# Substitutions in a nanobody against BolA-like protein 3

The starting design was a 126-residue nanobody modelled against BolA-like protein 3. All structures and binding effects described here were computed, not measured.

Target: MSTSCTCIGCISPLQRCLSTQTDGEVRIAKVLREKFPSASSLKVTDISGGCGAMYEIHIESSEFQGKKTVQQHQLVNQALKEEIQGMHGLRIFTGVPNQ

Starting nanobody: QVQLQESGGGLVQAGGSLRLSCAASGSIYRIDYMGWYRQAPGKEREFVAGIIYFGITKYADSVKGRFTISRDNAKNTVYLQMNSLKPEDTAVYYCAVRASENEFYYGMGPRGMDYWGQGTQVTVSS

Predicted structure:
Amino acid sequence: MSTSCTCIGCISPLQRCLSTQTDGEVRIAKVLREKFPSASSLKVTDISGGCGAMYEIHIESSEFQGKKTVQQHQLVNQALKEEIQGMHGLRIFTGVPNQ
Amino acid sequence: QVQLQESGGGLVQAGGSLRLSCAASGSIYRIDYMGWYRQAPGKEREFVAGIIYFGITKYADSVKGRFTISRDNAKNTVYLQMNSLKPEDTAVYYCAVRASENEFYYGMGPRGMDYWGQGTQVTVSS
Repeated sequence: MSTSCTCIGCISPLQRCLSTQTDGEVRIAKVLREKFPSASSLKVTDISGGCGAMYEIHIESSEFQGKKTVQQHQLVNQALKEEIQGMHGLRIFTGVPNQ
Repeated sequence: QVQLQESGGGLVQAGGSLRLSCAASGSIYRIDYMGWYRQAPGKEREFVAGIIYFGITKYADSVKGRFTISRDNAKNTVYLQMNSLKPEDTAVYYCAVRASENEFYYGMGPRGMDYWGQGTQVTVSS
């Protein structure tokens, strides 16, 4: 793994880029990108110190337009149905790009 | 406020079965996660089983294959079917929920729970 920080995929322009993503973060992000190809923003963070036990997800997609928050969360949960089996916890924030 | 009421505990012989219920009432937008936890005398409260609003279930290794969690979203009620009970399952069983307002969240640890029931005693005799 590279020791240098590469600022790719940062959600906030004011937030400094952290180190390289874990394998779990990459895998989950790949699944979400495939299931939500129109996502305008996607960030997956291992919040368990790199152990792969807990993840926080921020996703903005036009596919959420006109849907209630519970419907948006359901779409994300269904997209990750298999990956969730290996998690001890999950936090999801959804949004619509023009808001 | 959300109030939780457990029922279904009792005394049972080893190898027997019990079914616990926990009904949530009050001002409820959405209960993202409902879980069962247990505490034996002299021990810390431990996770038993949990169910996410959309139906995904999780179990502690010690109860896999013997316990089944389910929920009825229309009644805001979670159930724990406990089969093949062992004396080691003796404990006070607590229902806990994580209620959501904006984000979806679940965690298997007890620290993240918003509301707890009062507990129901399960005693398994040998």

Numbering runs sequentially along each chain, without an antibody scheme.

The nanobody lay across a helical surface and a neighboring strand. On the helical side, its R30 (CDR1) met target V70 and H73, while F54 and I56 (CDR2) covered the surface from target V70 to I84. K58, also in CDR2, hydrogen-bonded to the backbone of target I84, Q85 and M87. CDR3 followed the strand and its preceding loop, with F104, Y106 and M108 forming backbone hydrogen bonds to target I92, L90 and H88, respectively.

## Mutant 1

Y to V at position 106 and M to Q at position 108 were together predicted to diminish binding. Y106 had packed against target G89 and L90, and M108 against target H88. The mutant had no reliable pose, and neither substitution could be blamed individually.

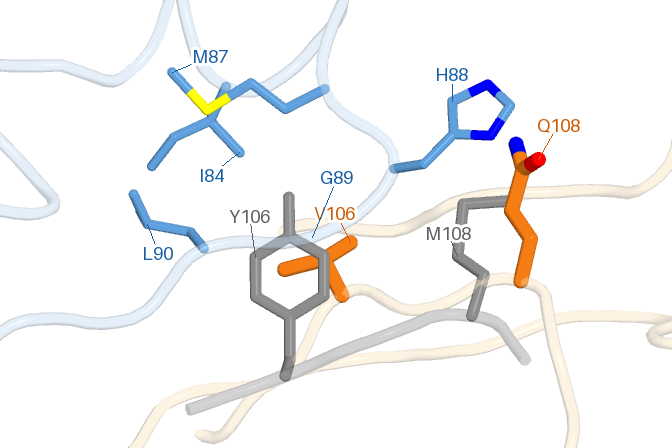
Substitutions at 106 and 108 overlaid on the earlier pose near target H88, G89 and L90, with old side chains gray, new ones orange and target residues blue. These views use one predicted model apiece and draw its polar contacts as dashes; the text goes by what most predictions agree on, which may be fewer bonds.

## Mutant 2

With F to H at position 54 and I to M at position 56, the modelled interface deteriorated. No dependable pose emerged. A more polar ring and a more flexible chain may have covered the target's helical surface less well.

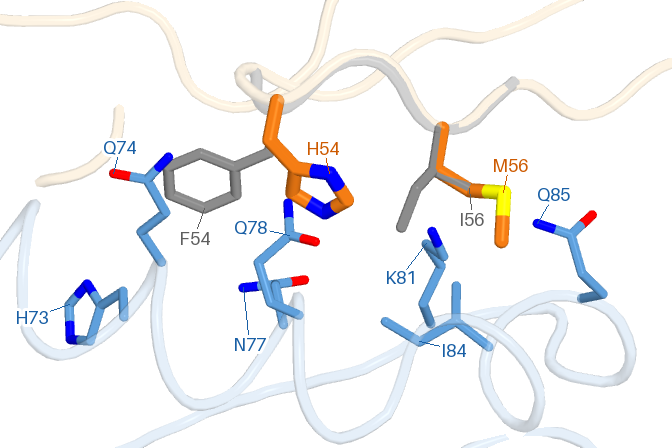
Substitutions at 54 and 56 overlaid on the earlier pose near target H73, Q74, N77 and I84.

## Mutant 3

The predicted effect of E to D at position 103 with Y to L at position 105 was negative. The original residues had rested on target F93 and R91, respectively. Both replacements had less reach, but the uncertain pose left the cause open.

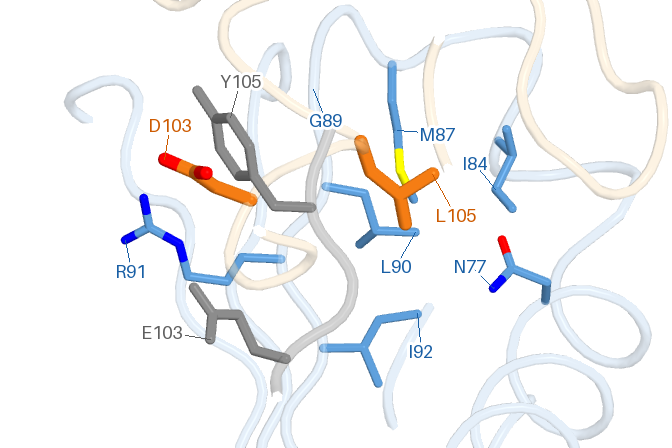
Substitutions at 103 and 105 overlaid on the earlier pose near target L90, R91 and I92.

## Mutant 4

Y to K at position 105 was predicted to destabilize the complex, and its placement was uncertain. Aromatic rings pack well against arginine, so removing the ring beside target R91 probably cost support, while lysine may have added charge repulsion.

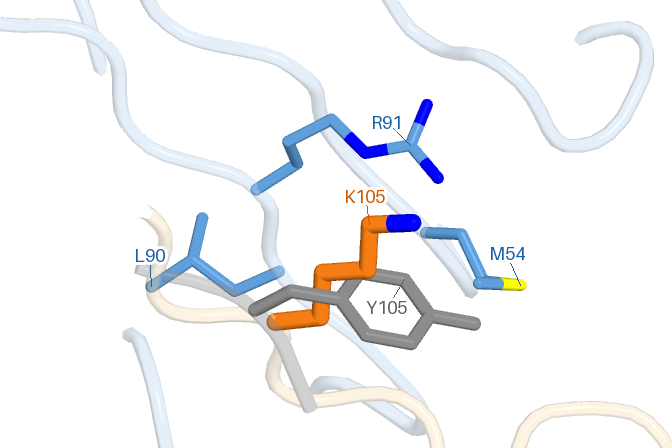
Y to K at 105 overlaid on the earlier pose near target M54, L90 and R91.

## Mutant 5

G to D at position 107 was predicted to boost binding. Glycine had only grazed target H88 and G89. Aspartate packed against target M54 and hydrogen-bonded to target H88, apparently putting empty space to use. This became the best design so far.

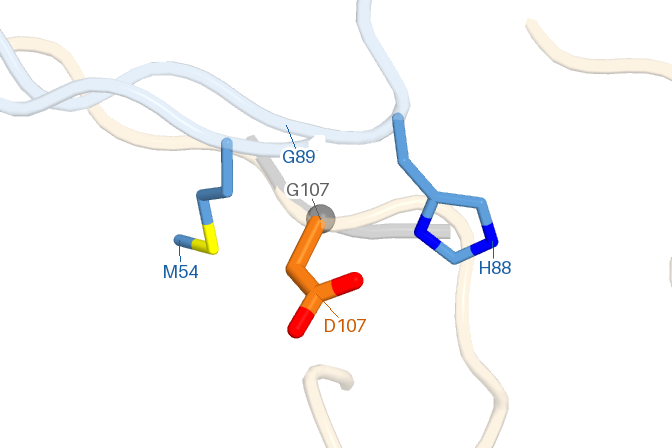
G to D at 107 beside target M54, H88 and G89.

## Mutant 6

Y to V at position 106, now alone, was predicted to be tolerated, with little change. Valine kept the backbone bond to target L90 but lost the ring's packing, and binder K58 lost its bond to target I84. The tyrosine ring had apparently contributed little net benefit. The substitution was not kept.

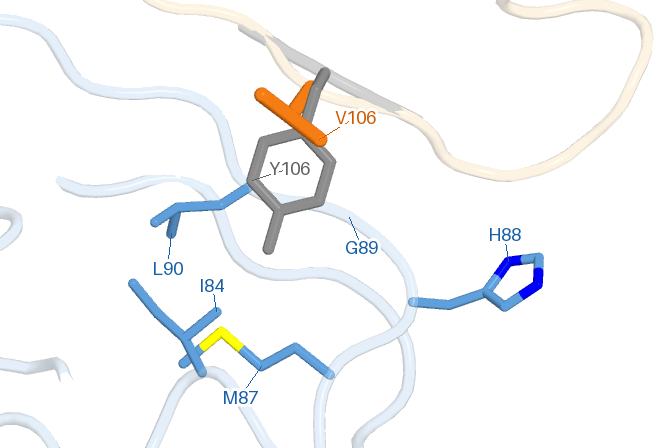
Y to V at 106 beside target G89 and L90.

## Mutant 7

R to I at position 30 with N to L at position 102 was predicted to be damaging. Both original residues had hydrogen-bonded to target H73, N102 through its backbone. Isoleucine could not supply arginine's side-chain bond, though without a trustworthy pose this explanation remained tentative.

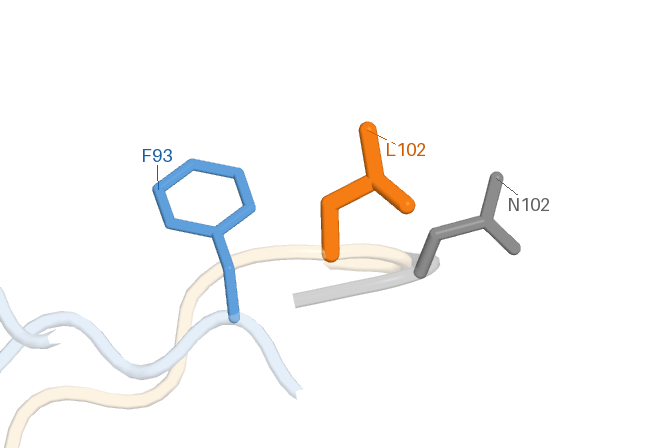
N to L at 102 overlaid on the earlier pose near target F93.

## Mutant 8

Pairing K to N at position 58 with N to L at position 102 had a negative predicted effect and gave no settled pose. Asparagine may have been too short to reach the target backbone at I84, Q85 and M87, but the leucine could equally have been responsible.

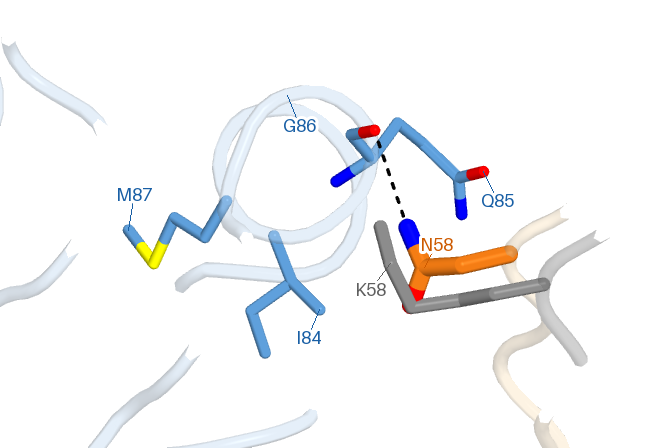
K to N at 58 near target I84, Q85 and M87.

## Mutant 9

F to Y at position 104 was predicted to diminish binding. The ring still packed on target H73, N77 and I92, and the backbone bond to I92 remained. However, binder K58 and D107 lost their bonds to target I84 and H88, respectively. In this setting the added hydroxyl brought no compensating bond.

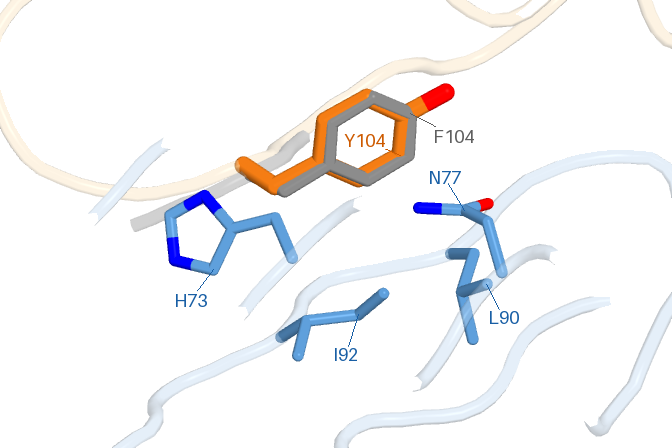
F to Y at 104 among target H73, N77, L90 and I92.

## Mutant 10

After F to P at position 104 and M to I at position 108, the modelled interface deteriorated sharply. No reliable pose remained. Proline lacks both an aromatic ring and a backbone NH, so it plausibly disrupted pairing with target I92. Isoleucine's effect beside target H88 was not isolated.

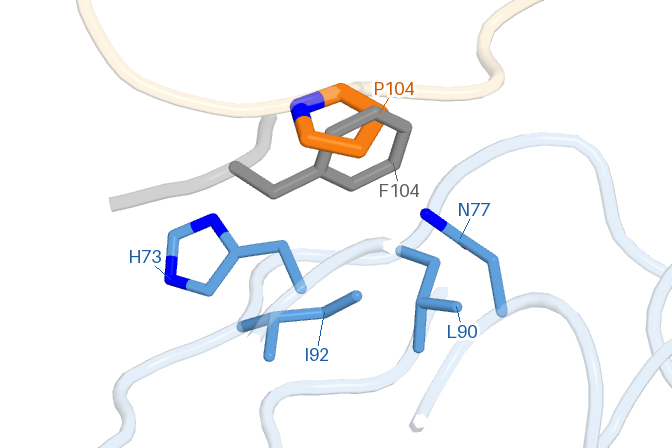
F to P at 104 near target H73, N77 and I92.

## Mutant 11

F to I at position 104 was predicted to destabilize the complex. Although the pose was uncertain, the result suggested that hydrophobicity alone was insufficient. A branched side chain probably could not span target H73, N77 and I92 as a flat ring had.

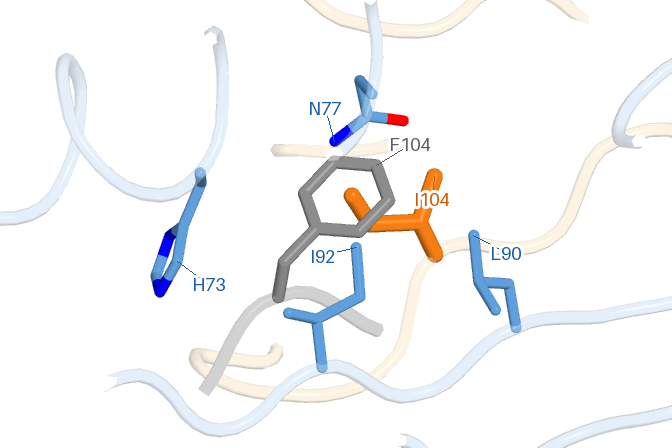
F to I at 104 overlaid on the earlier pose near target H73, N77 and I92.

## Mutant 12

Y to F at position 106 was predicted to boost binding greatly. The ring kept its contacts with target G89 and L90 and added packing on I84 and H88, although binder D107 lost its bond to H88. Without the hydroxyl, it presumably settled more easily into a largely nonpolar site that valine had been too small to fill. This became the best design so far.

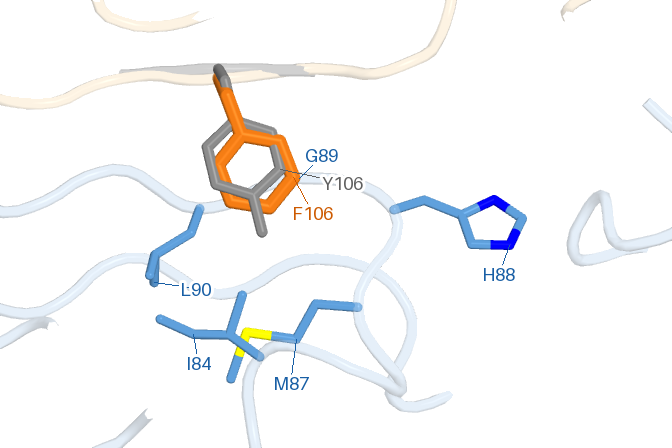
Y to F at 106 among target I84, H88, G89 and L90.

## Mutant 13

K to Q at position 58 with G to H at position 109 was predicted to be advantageous. Glutamine kept the bonds to the backbone of target I84 and M87 but lost that to Q85. Position 109 made no persistent target contact before or after. The contacts did not explain the gain, and both substitutions were carried forward.

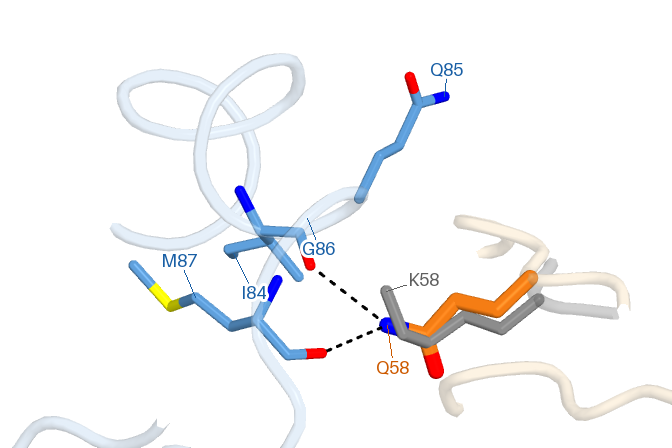
K to Q at 58 beside target I84, Q85 and M87.

## Mutant 14

For R to F at position 30, the predicted effect was negative. Phenylalanine still packed on target V70 but could not hydrogen-bond to H73, suggesting that packing alone did not replace arginine's polar tip.

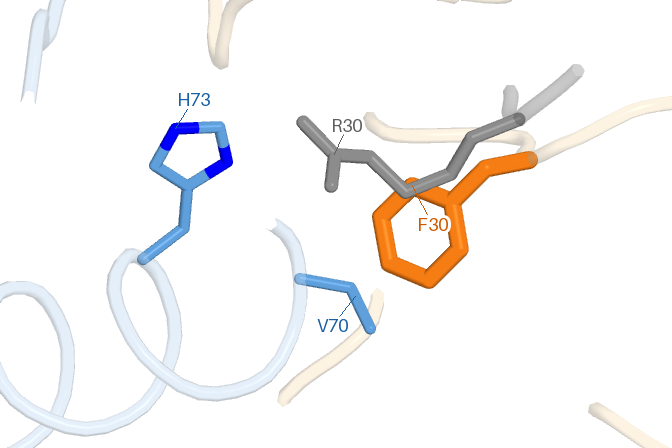
R to F at 30 beside target V70 and H73.

## Mutant 15

With D to N at position 32 and F to Y at position 104, the modelled interface improved. Position 32 had no lasting target contact in either form. Y104 kept the earlier contacts, added packing on target L90 and, unlike in mutant 9, hydrogen-bonded to target N77. Binder F106 gained target M87, while E103 lost packing on target R91 and F93.

Tyrosine's value may have depended on N32 or on the substitutions adopted since mutant 9. The pair entered the best design so far.

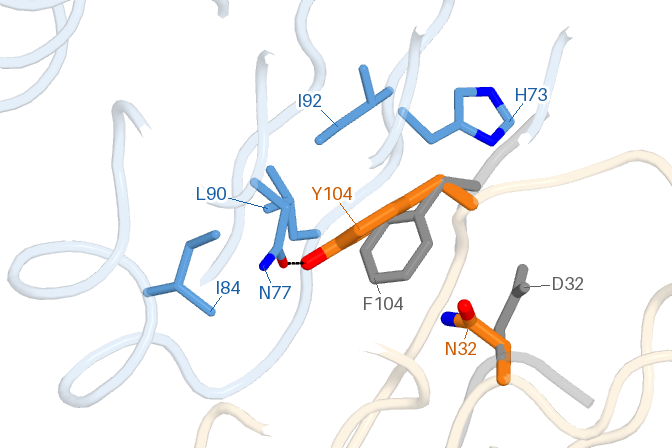
Substitutions at 104 and 32, with target H73, N77, L90 and I92.

## Mutant 16

R to S at position 30 was predicted to be damaging. Serine lost contact with both target V70 and H73. Though polar, it was probably too short to reach them.

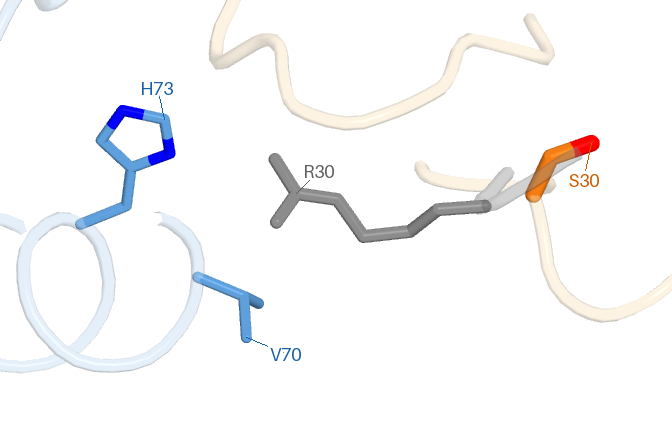
R to S at 30 near target V70 and H73.

## Mutant 17

D to L at position 107 was predicted to diminish binding severely. Leucine lost aspartate's packing on target M54, and the interface shifted. Binder N102 paired with target I92 and binder Y53 met target V70, but R30 lost its bond to target H73, and I56 left target K81 and Q85. The small polar side chain may have helped hold CDR3 in place.

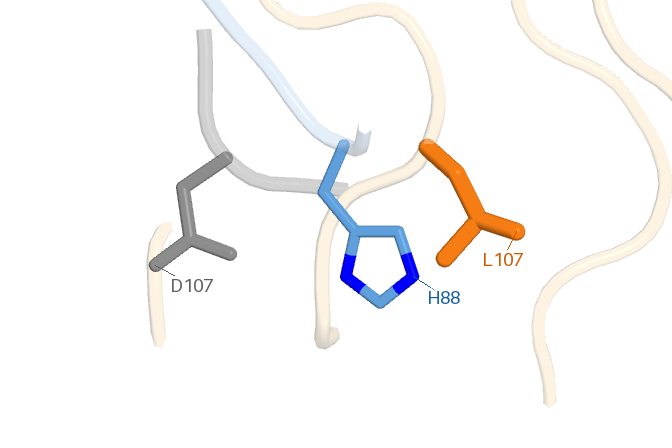
D to L at 107 near target H88, with the old binder overlaid on the new pose.

## Mutant 18

R to K at position 30 with F to L at position 54 was predicted to destabilize the complex strongly. Lysine made no steady target contact, and leucine retained only target Q74 and N77. Binder Y53 moved against target V70, while I56 lost target Q85. Both substituted positions had lost V70 and H73, a likely cause, though their shares could not be separated.

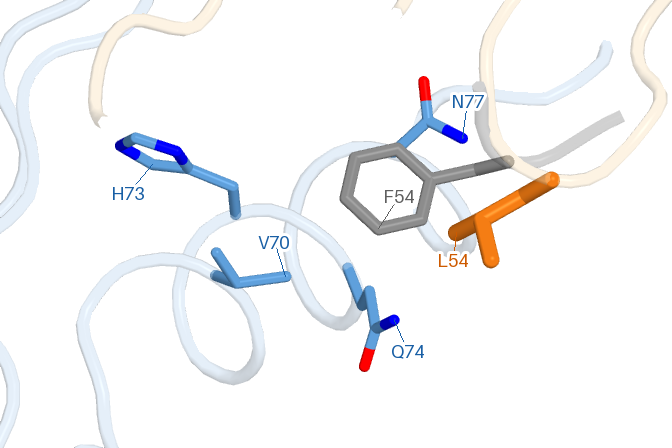
F to L at 54 near target V70, H73, Q74 and N77.

## What the predictions favored

Mutant 15 was the best design overall, with a confidently modelled interface and far better predicted binding than the start. It carried N32, Q58, Y104, F106, D107 and H109.

Final nanobody: QVQLQESGGGLVQAGGSLRLSCAASGSIYRINYMGWYRQAPGKEREFVAGIIYFGITQYADSVKGRFTISRDNAKNTVYLQMNSLKPEDTAVYYCAVRASENEYYFDMHPRGMDYWGQGTQVTVSS

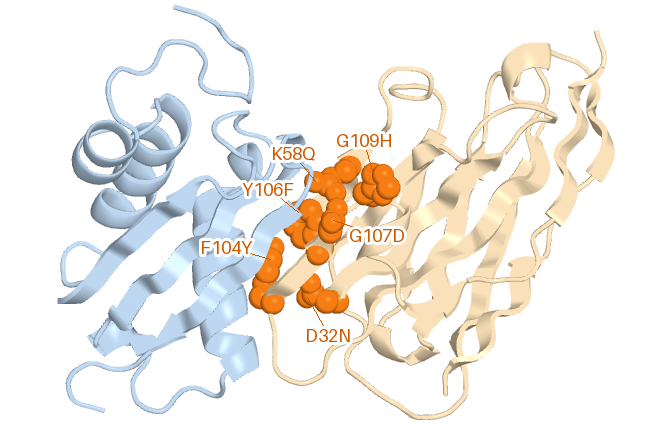
The final complex, with the target pale blue, the nanobody pale orange and substituted side chains as orange spheres.

Along the target's strand and loop, the predictions favored backbone pairing through binder positions 104, 106 and 108, with aromatic rings at 104 to 106. Phenylalanine at 106 gave the largest predicted gain, whereas tyrosine at 104 was favored only in a later combination. Aspartate suited 107, beside target M54, and binder E103 formed a salt bridge with target R91 in the final model.

On the helical side, the preferred binder had arginine at 30 to reach target H73, an aromatic ring at 54, a hydrophobic side chain at 56 and a long hydrogen-bond donor at 58. The predictions argued against shortening R30 or removing its polar tip, losing the ring at 104, placing lysine at 105 beside target R91, and putting leucine at 107.